# Minibinder variants against the ribosomal processing cysteine protease Prp

The target was the ribosomal processing cysteine protease Prp from Peptoniphilus.

Target sequence: MTRIDLYKKGDYYYGFKSCGHAEGDFDTLVCSSISTLTQTLYFTLIEKLGISESDISDTQGDGLLKIEILKSEIFKRNDIQTCFEFMIKGIELIDEAYPGYLTLKKVEVQND

Starting binder sequence: SRRFRRQLRSEMDGHADQLGGVLRRNGYPRDEAEELVRRVKAAEEPGDILAAFTVLIVTVMKVLAQ

Co-folded model of the target and the binder:
Amino acid sequence: MTRIDLYKKGDYYYGFKSCGHAEGDFDTLVCSSISTLTQTLYFTLIEKLGISESDISDTQGDGLLKIEILKSEIFKRNDIQTCFEFMIKGIELIDEAYPGYLTLKKVEVQND
Amino acid sequence: SRRFRRQLRSEMDGHADQLGGVLRRNGYPRDEAEELVRRVKAAEEPGDILAAFTVLIVTVMKVLAQ
């Protein structure tokens, strides 16, 4: 099962964590489809939207991908929020098509 | 950057192997499944990797929908 946590501060998405193991054919399809969305977001932030690699924290490995934009003046940009919303809609459509193969959760991160 | 490209390469190759397995377990022709996986692994630019990967994913979706 693929588990996705969306990180928010107030009304702004700033990152996510995707983790889990695919067990069986539909799990594998869903996990791979989610990876397409998450990897595309990551490269769009760096290569199209000009976010410096030093302004993104990332962790990868063992079925885990975690991405965080470190500066609020960056993640509060409307183009950044639109890209997150695009990815999230894609995940929701996959969840609707394949119920029970992923979880999607919004995580409110408290400052201090 | 080269670190991000290396990570994409590794992630997509792993998924491609798993999706190739799905195709073969569901009666898809072995040689055609292997060619789809090979195209993902042979692609060098991120856009080409993702394009080949999308064809593989759509193929799996069609096979599992039957």
């Amino acid at each position: 099962m693929t588990r996705i946590d969306l990180y928010k501060k107030g009304d702004y998405y700033y990152g996510f964590k995707s983790c889990g193991h695919a067990e069986g054919d539909f799990d594998t399809l869903v996990c791979s489809s989610i990876s397409t969305l998450t990897q595309t977001l990551y490269f769009t932030l760096i290569e199209k939207l000009g976010i410096s690699e030093s302004d993104i924290s990332d962790t990868q490995g063992d079925g885990l991908l975690k991405i965080e934009i470190l500066k609020s003046e960056i993640f509060k940009r409307n183009d950044i929020q639109t890209c997150f919303e695009f990815m999230i809609k894609g995940i929701e459509l996959i969840d609707e098509a394949y119920p029970g193969y992923l979880t999607l959760k919004k995580v409110e991160v408290q400052n201090d | 950057s080269r670190r991000f490209r290396r990570q994409l390469r590794s992630e997509m190759d792993g998924h491609a192997d798993q999706l190739g397995g799905v195709l073969r377990r569901n009666g898809y022709p072995r040689d055609e499944a292997e060619e789809l996986v090979r195209r993902v692994k042979a692609a060098e630019e991120p856009g080409d990797i993702l394009a080949a990967f999308t064809v593989l994913i759509v193929t799996v979706m069609k096979v599992l929908a039957q």

None of these binders was made or assayed, and all structures and effects on binding are predictions.

## Trial 1

Arg3Lys + Leu19Phe was predicted to impair binding, and the starting design remained the incumbent. In the binder's first helix, Arg3 had formed a salt bridge with target Asp58, and Leu19 had rested against target Thr28 and Ser32. The variant could not be placed reliably on the target, so its contacts offered no explanation and neither mutation could be singled out.

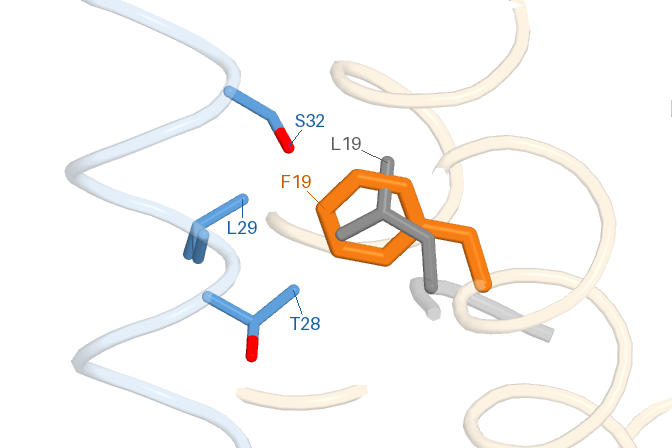
Binder Leu19Phe, with the old side chain in gray, the new one in orange, and target Thr28, Leu29 and Ser32 in blue. Throughout, dashed lines are the polar contacts of just the one model drawn; a bond that most other predictions lack is treated as absent in the text.

## Trial 2

Val60Phe gave a predicted loss and was not kept. Val60, in the binder's third helix, had made a nonpolar contact with target Leu29. No dependable model of the new complex emerged, so it remained conjecture that the ring was too bulky for this spot.

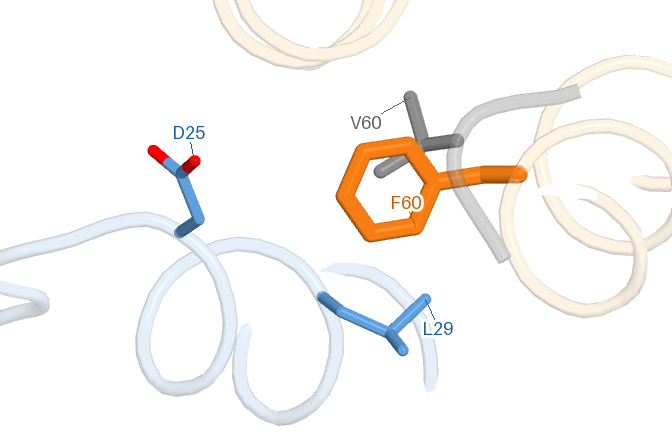
Binder Val60Phe with target Asp25 and Leu29.

## Trial 3

With Arg3Tyr, predicted binding was essentially unchanged, and the incumbent stood. The binder's arginine had paired with target Asp58, which the neutral tyrosine only grazed. That salt bridge therefore appeared to contribute little, as is common for ion pairs open to water.

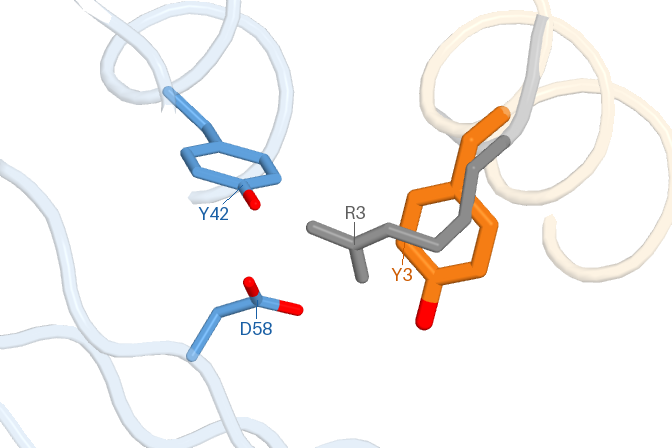
Binder Arg3Tyr with target Tyr42 and Asp58.

## Trial 4

Phe4Met + Gly47Phe produced a large predicted gain and became the incumbent. In the first helix, binder Phe4 had touched target Tyr42, Phe43, Ile46 and Glu53, of which methionine kept only Tyr42. In the third helix, Gly47 had made no lasting contact, whereas phenylalanine lay against target Phe43, Thr44, Glu47 and Lys48. Binder Leu50 also gained contact with target Gln39 and Thr40.

Covering the target helix around Phe43 with a new aromatic ring was a plausible source of the gain, although neither mutation was tried alone.

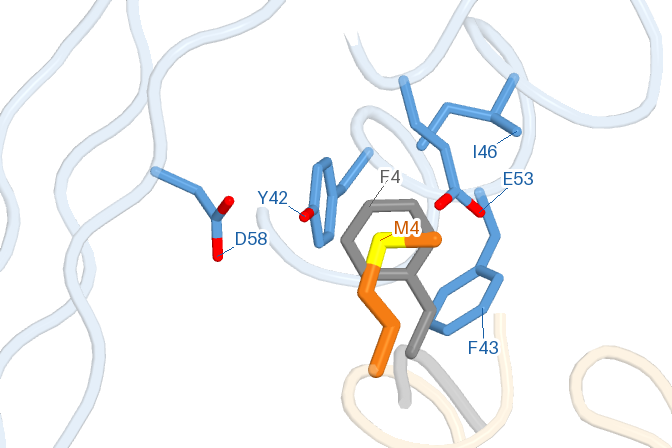
Binder Phe4Met with target Tyr42, Phe43, Ile46, Glu53 and Asp58.

## Trial 5

Val22Lys + Arg25Lys was computed to be strongly unfavorable and was discarded. Late in the binder's first helix, Val22 had sat against target Asp25 and Thr28, and binder Arg25 had formed a salt bridge with that aspartate. Lys22 only brushed those residues, Lys25 held no stable contact, and binder Asn26 lost its hydrogen bond to target Asp25. Positive charge alone seemed insufficient here; the compact shape of valine or the geometry of the guanidinium group may have mattered.

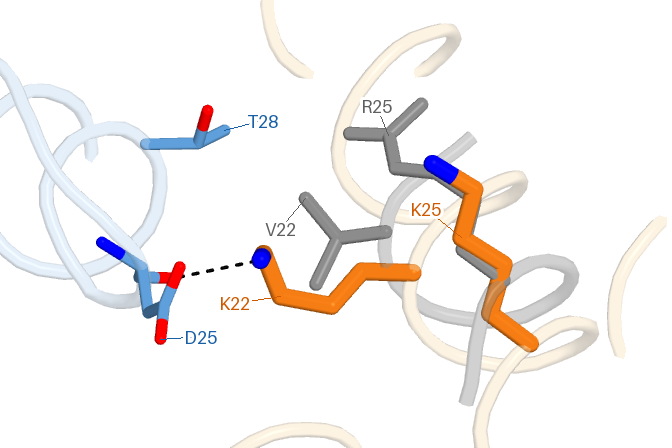
Binder Val22Lys + Arg25Lys with target Asp25 and Thr28.

## Trial 6

After Leu8Gln + Pro46His, predicted binding was sharply reduced, so the incumbent was retained. Binder Leu8, in the first helix, had contacted target Gln39 and Phe43, and Pro46, in the third, had also met Phe43. Both replacements still reached that ring and added hydrogen bonds, Gln8 to target Gln39 and His46 to target Glu47. However, the salt bridges from binder Arg3 and Arg5 to target Asp58 and Glu47, respectively, disappeared. The new bonds may not have repaid the cost of burying polar groups beside Phe43.

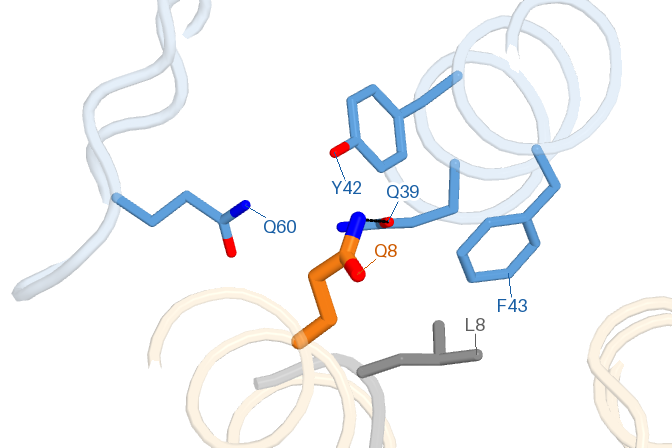
Binder Leu8Gln with target Gln39, Tyr42, Phe43 and Gln60.

## Trial 7

Gln7Arg was computed to be about neutral and was not adopted. Gln7, in the binder's first helix, had leaned on target Gln60. The longer arginine kept that contact, reached target Leu65 and hydrogen-bonded to the backbone of target Gly61 and Leu64. Losses elsewhere, including the contact of binder His15 with target Cys31, may have offset these additions.

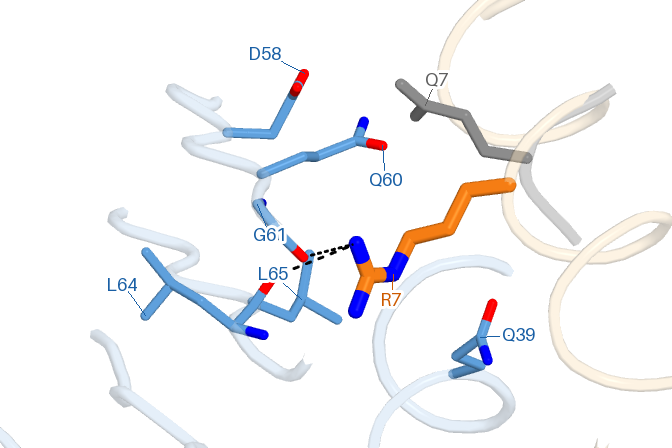
Binder Gln7Arg with target Gln60, Gly61, Leu64 and Leu65.

## Trial 8

Glu11Asp left predicted binding about the same, and the incumbent stayed. Glu11, in the binder's first helix, had only skimmed target Ser35 and Gln39, while the shorter aspartate formed a hydrogen bond with Gln39. Such a bond replaces bonds to water, which could explain the lack of a clear benefit.

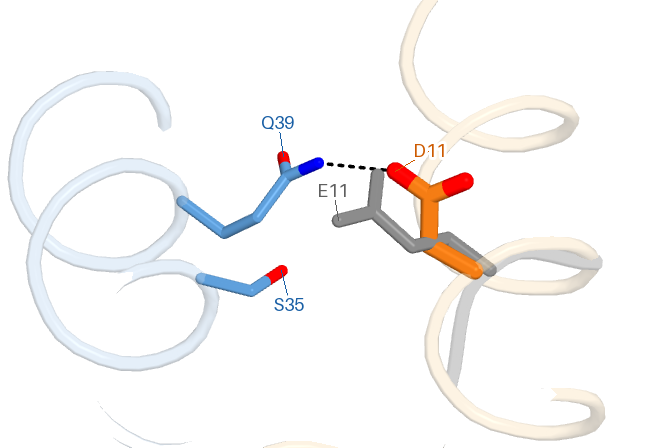
Binder Glu11Asp with target Ser35 and Gln39.

## Trial 9

Gln7Arg + Glu11Asp was predicted to improve binding, and both mutations were carried forward. Binder Arg7 again added hydrogen bonds to the backbone of target Gly61 and Leu64, and Asp11 again replaced a marginal contact with a bond to target Gln39. Binder Met4 also gained contact with target Leu65 and Ile67.

Neither mutation had sufficed alone. Small benefits may have added up, or the aspartate, one helical turn from the arginine, may have helped to orient it.

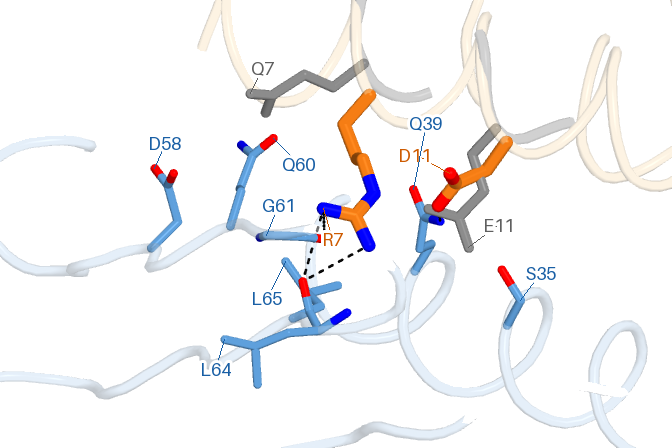
Binder Gln7Arg + Glu11Asp with target Ser35, Gln39, Gln60, Gly61 and Leu64.

## Trial 10

Met4Val + Val22Tyr brought a large predicted loss and was rejected. Binder Met4 had extended to target Tyr42, Asp58, Leu65 and Ile67, but valine reached only Tyr42 and Phe43. At binder position 22, tyrosine kept contact with target Asp25 but lost Thr28, and the hydrogen bond from binder Asn26 to that aspartate vanished. Valine may have been too short for the first site, tyrosine too large for the second, or both.

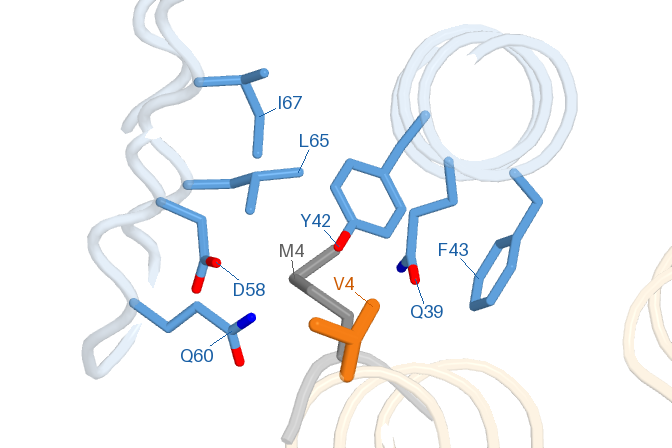
Binder Met4Val with target Tyr42, Phe43, Asp58, Leu65 and Ile67.

## Trial 11

Arg7Ser + Leu19Thr was predicted to impair binding severely, leaving the incumbent in place. Binder Ser7 formed a hydrogen bond with target Gln60 but lacked arginine's bonds to the target backbone, and binder Met4 lost target Leu65 and Ile67. Binder Leu19 had lain against target Thr28, whereas threonine made only glancing contact with Thr28 and Ser32. Both replacements probably lacked the necessary reach, though their effects were not separated.

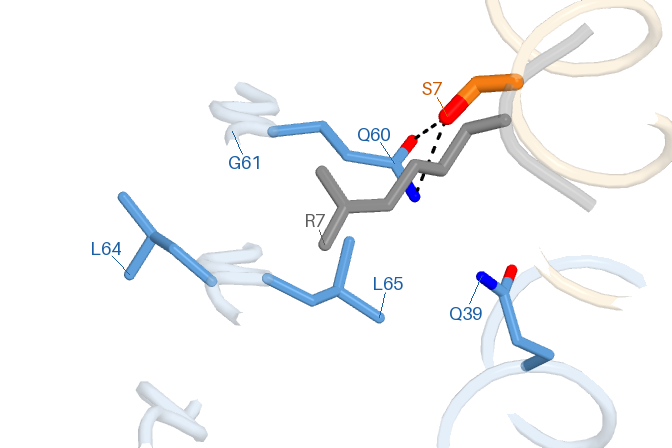
Binder Arg7Ser with target Gln60, Gly61, Leu64 and Leu65.

## Trial 12

Phe53Met was computed to be favorable and entered the incumbent. Phe53, in the binder's third helix, had pressed on target Ser32, while methionine scarcely met Ser32 and Thr36, so direct contacts did not explain the gain. Elsewhere, binder Leu50 regained target Gln39 and binder Met61 reached target Tyr98. Replacing a rigid ring with a flexible chain may have let the helix settle more closely.

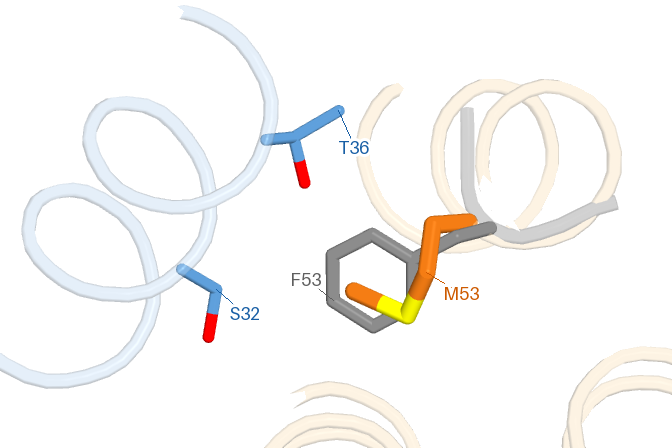
Binder Phe53Met with target Ser32 and Thr36.

## Trial 13

For Asp13Glu + Val55Glu, predicted binding was effectively unchanged, and neither mutation was kept. These positions, in the binder's first and third helices, made no persistent contact with the target before or after, which was consistent with their tolerance of change.

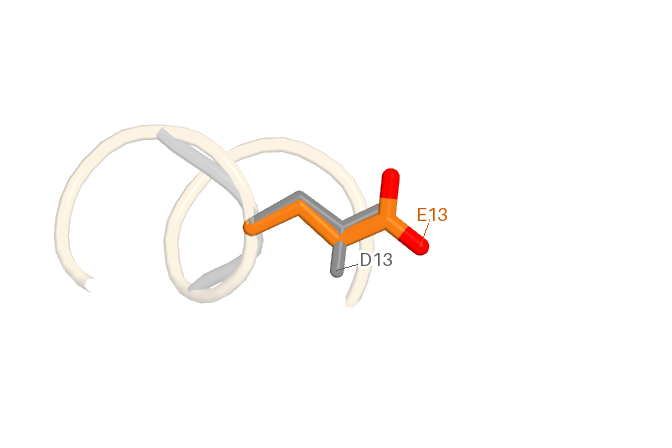
Binder Asp13Glu, with no target residue near enough to be drawn.

## Trial 14

Arg7Met + Pro46Met led to a large predicted loss and was set aside. Binder Met7 still touched target Gln60, but its side chain could not donate hydrogen bonds to Gly61 and Leu64. Binder Met46 contacted target Phe43, as proline had. Binder Met4 again lost target Leu65 and Ile67, and binder Arg3 lost its salt bridge. Removal of the bonds to the target backbone was a likely cause, although an effect of replacing the proline could not be excluded.

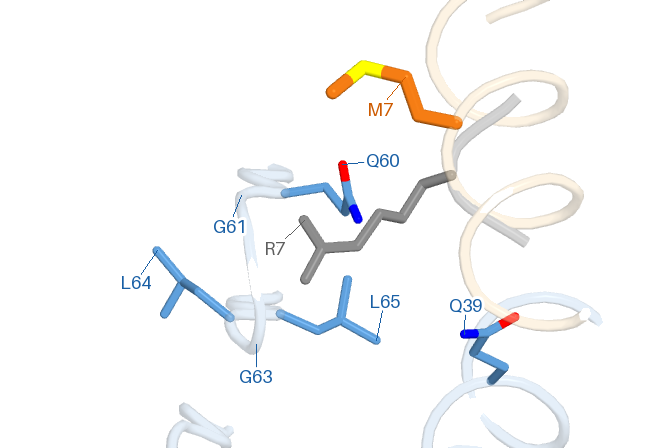
Binder Arg7Met with target Gln60, Gly61, Gly63, Leu64 and Leu65.

## Trial 15

Ile57Leu yielded no clear predicted change, and the incumbent was kept. Ile57, in the binder's third helix, had contacted target Ser32 and Thr36, and leucine added Ser33. The site seemed to accept either aliphatic isomer. Binder Met61 lost target Tyr98 without evident penalty, suggesting that this contact was minor.

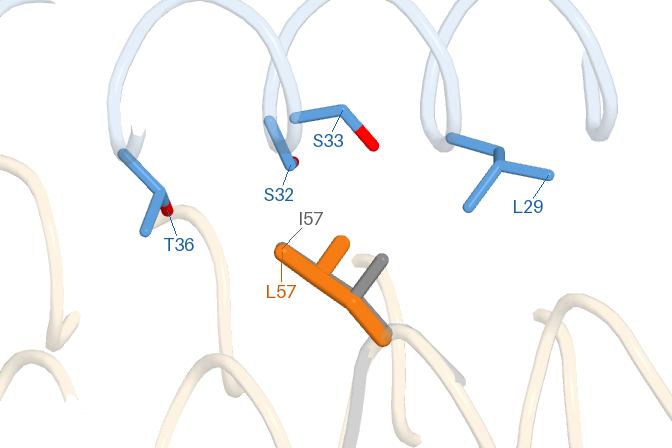
Binder Ile57Leu with target Leu29, Ser32, Ser33 and Thr36.

## Trial 16

Arg7Val + Phe47Arg was computed to be unfavorable and was not carried forward. Binder Val7 retained contact with target Gln60 but not the hydrogen bonds to the target backbone. Binder Phe47 had covered target Phe43, Glu47 and Lys48, whereas Arg47 found no steady partner, and binder Arg5 lost its salt bridge to Glu47. Either mutation could have been responsible. The contacts did not explain why this loss was milder than in the other trials that removed Arg7.

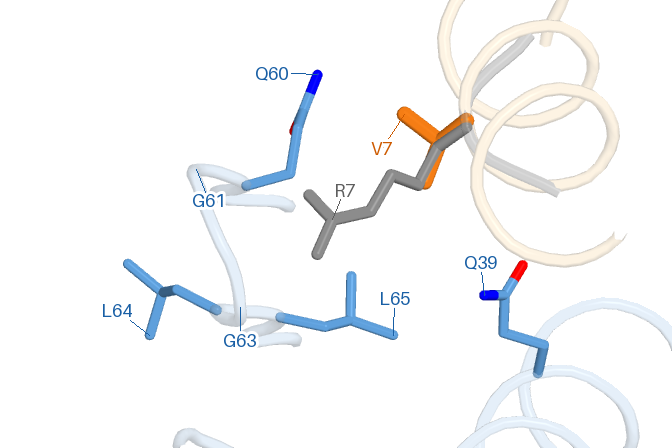
Binder Arg7Val with target Gln60, Gly61, Gly63, Leu64 and Leu65.

## Final design

The best design was the incumbent from trial 12, carrying Phe4Met + Gln7Arg + Glu11Asp + Gly47Phe + Phe53Met. Its predicted binding was greatly improved over the start, and its interface was modelled with confidence.

Final binder sequence: SRRMRRRLRSDMDGHADQLGGVLRRNGYPRDEAEELVRRVKAAEEPFDILAAMTVLIVTVMKVLAQ

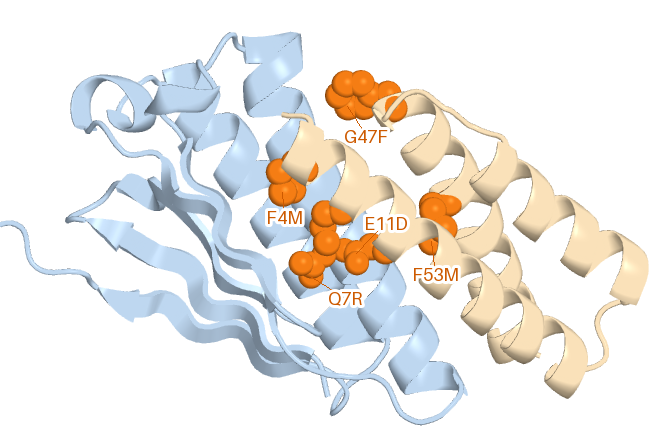
The whole final complex, with the target in pale blue, the binder in pale orange and the side chains that differ from the start as orange spheres.

## What the predictions favored

The binder's first and third helices carried the interface. Around target Phe43, the predictions favored nonpolar cover from binder Leu8, Pro46 and an aromatic Phe47. Nearby, they favored a long, flexible Met4 reaching target Tyr42, Leu65 and Ile67. These preferences all came from paired mutations. Binder Arg7, bonded to the backbone of target Gly61 and Leu64, was favored in combination with Asp11, bonded to target Gln39.

Near target Asp25 and Thr28, the best design kept aliphatic Leu19 and Val22, with Arg25 and Asn26 as polar partners for the aspartate. Along the target helix from Leu29 to Thr36, the predictions preferred methionine at binder position 53 and valine at 60 to phenylalanine, and accepted isoleucine or leucine at 57. Binder His15, Leu50, Met61 and Leu64 also lined the interface but were never varied.

The predictions argued against phenylalanine at binder positions 53 and 60. Less directly, through paired mutations, they argued against removing Arg7, shortening Met4, placing polar side chains at 8, 46 or 47, and disturbing Leu19, Val22 or Arg25. The substitutions at 13 and 55, and tyrosine at 3, made little predicted difference.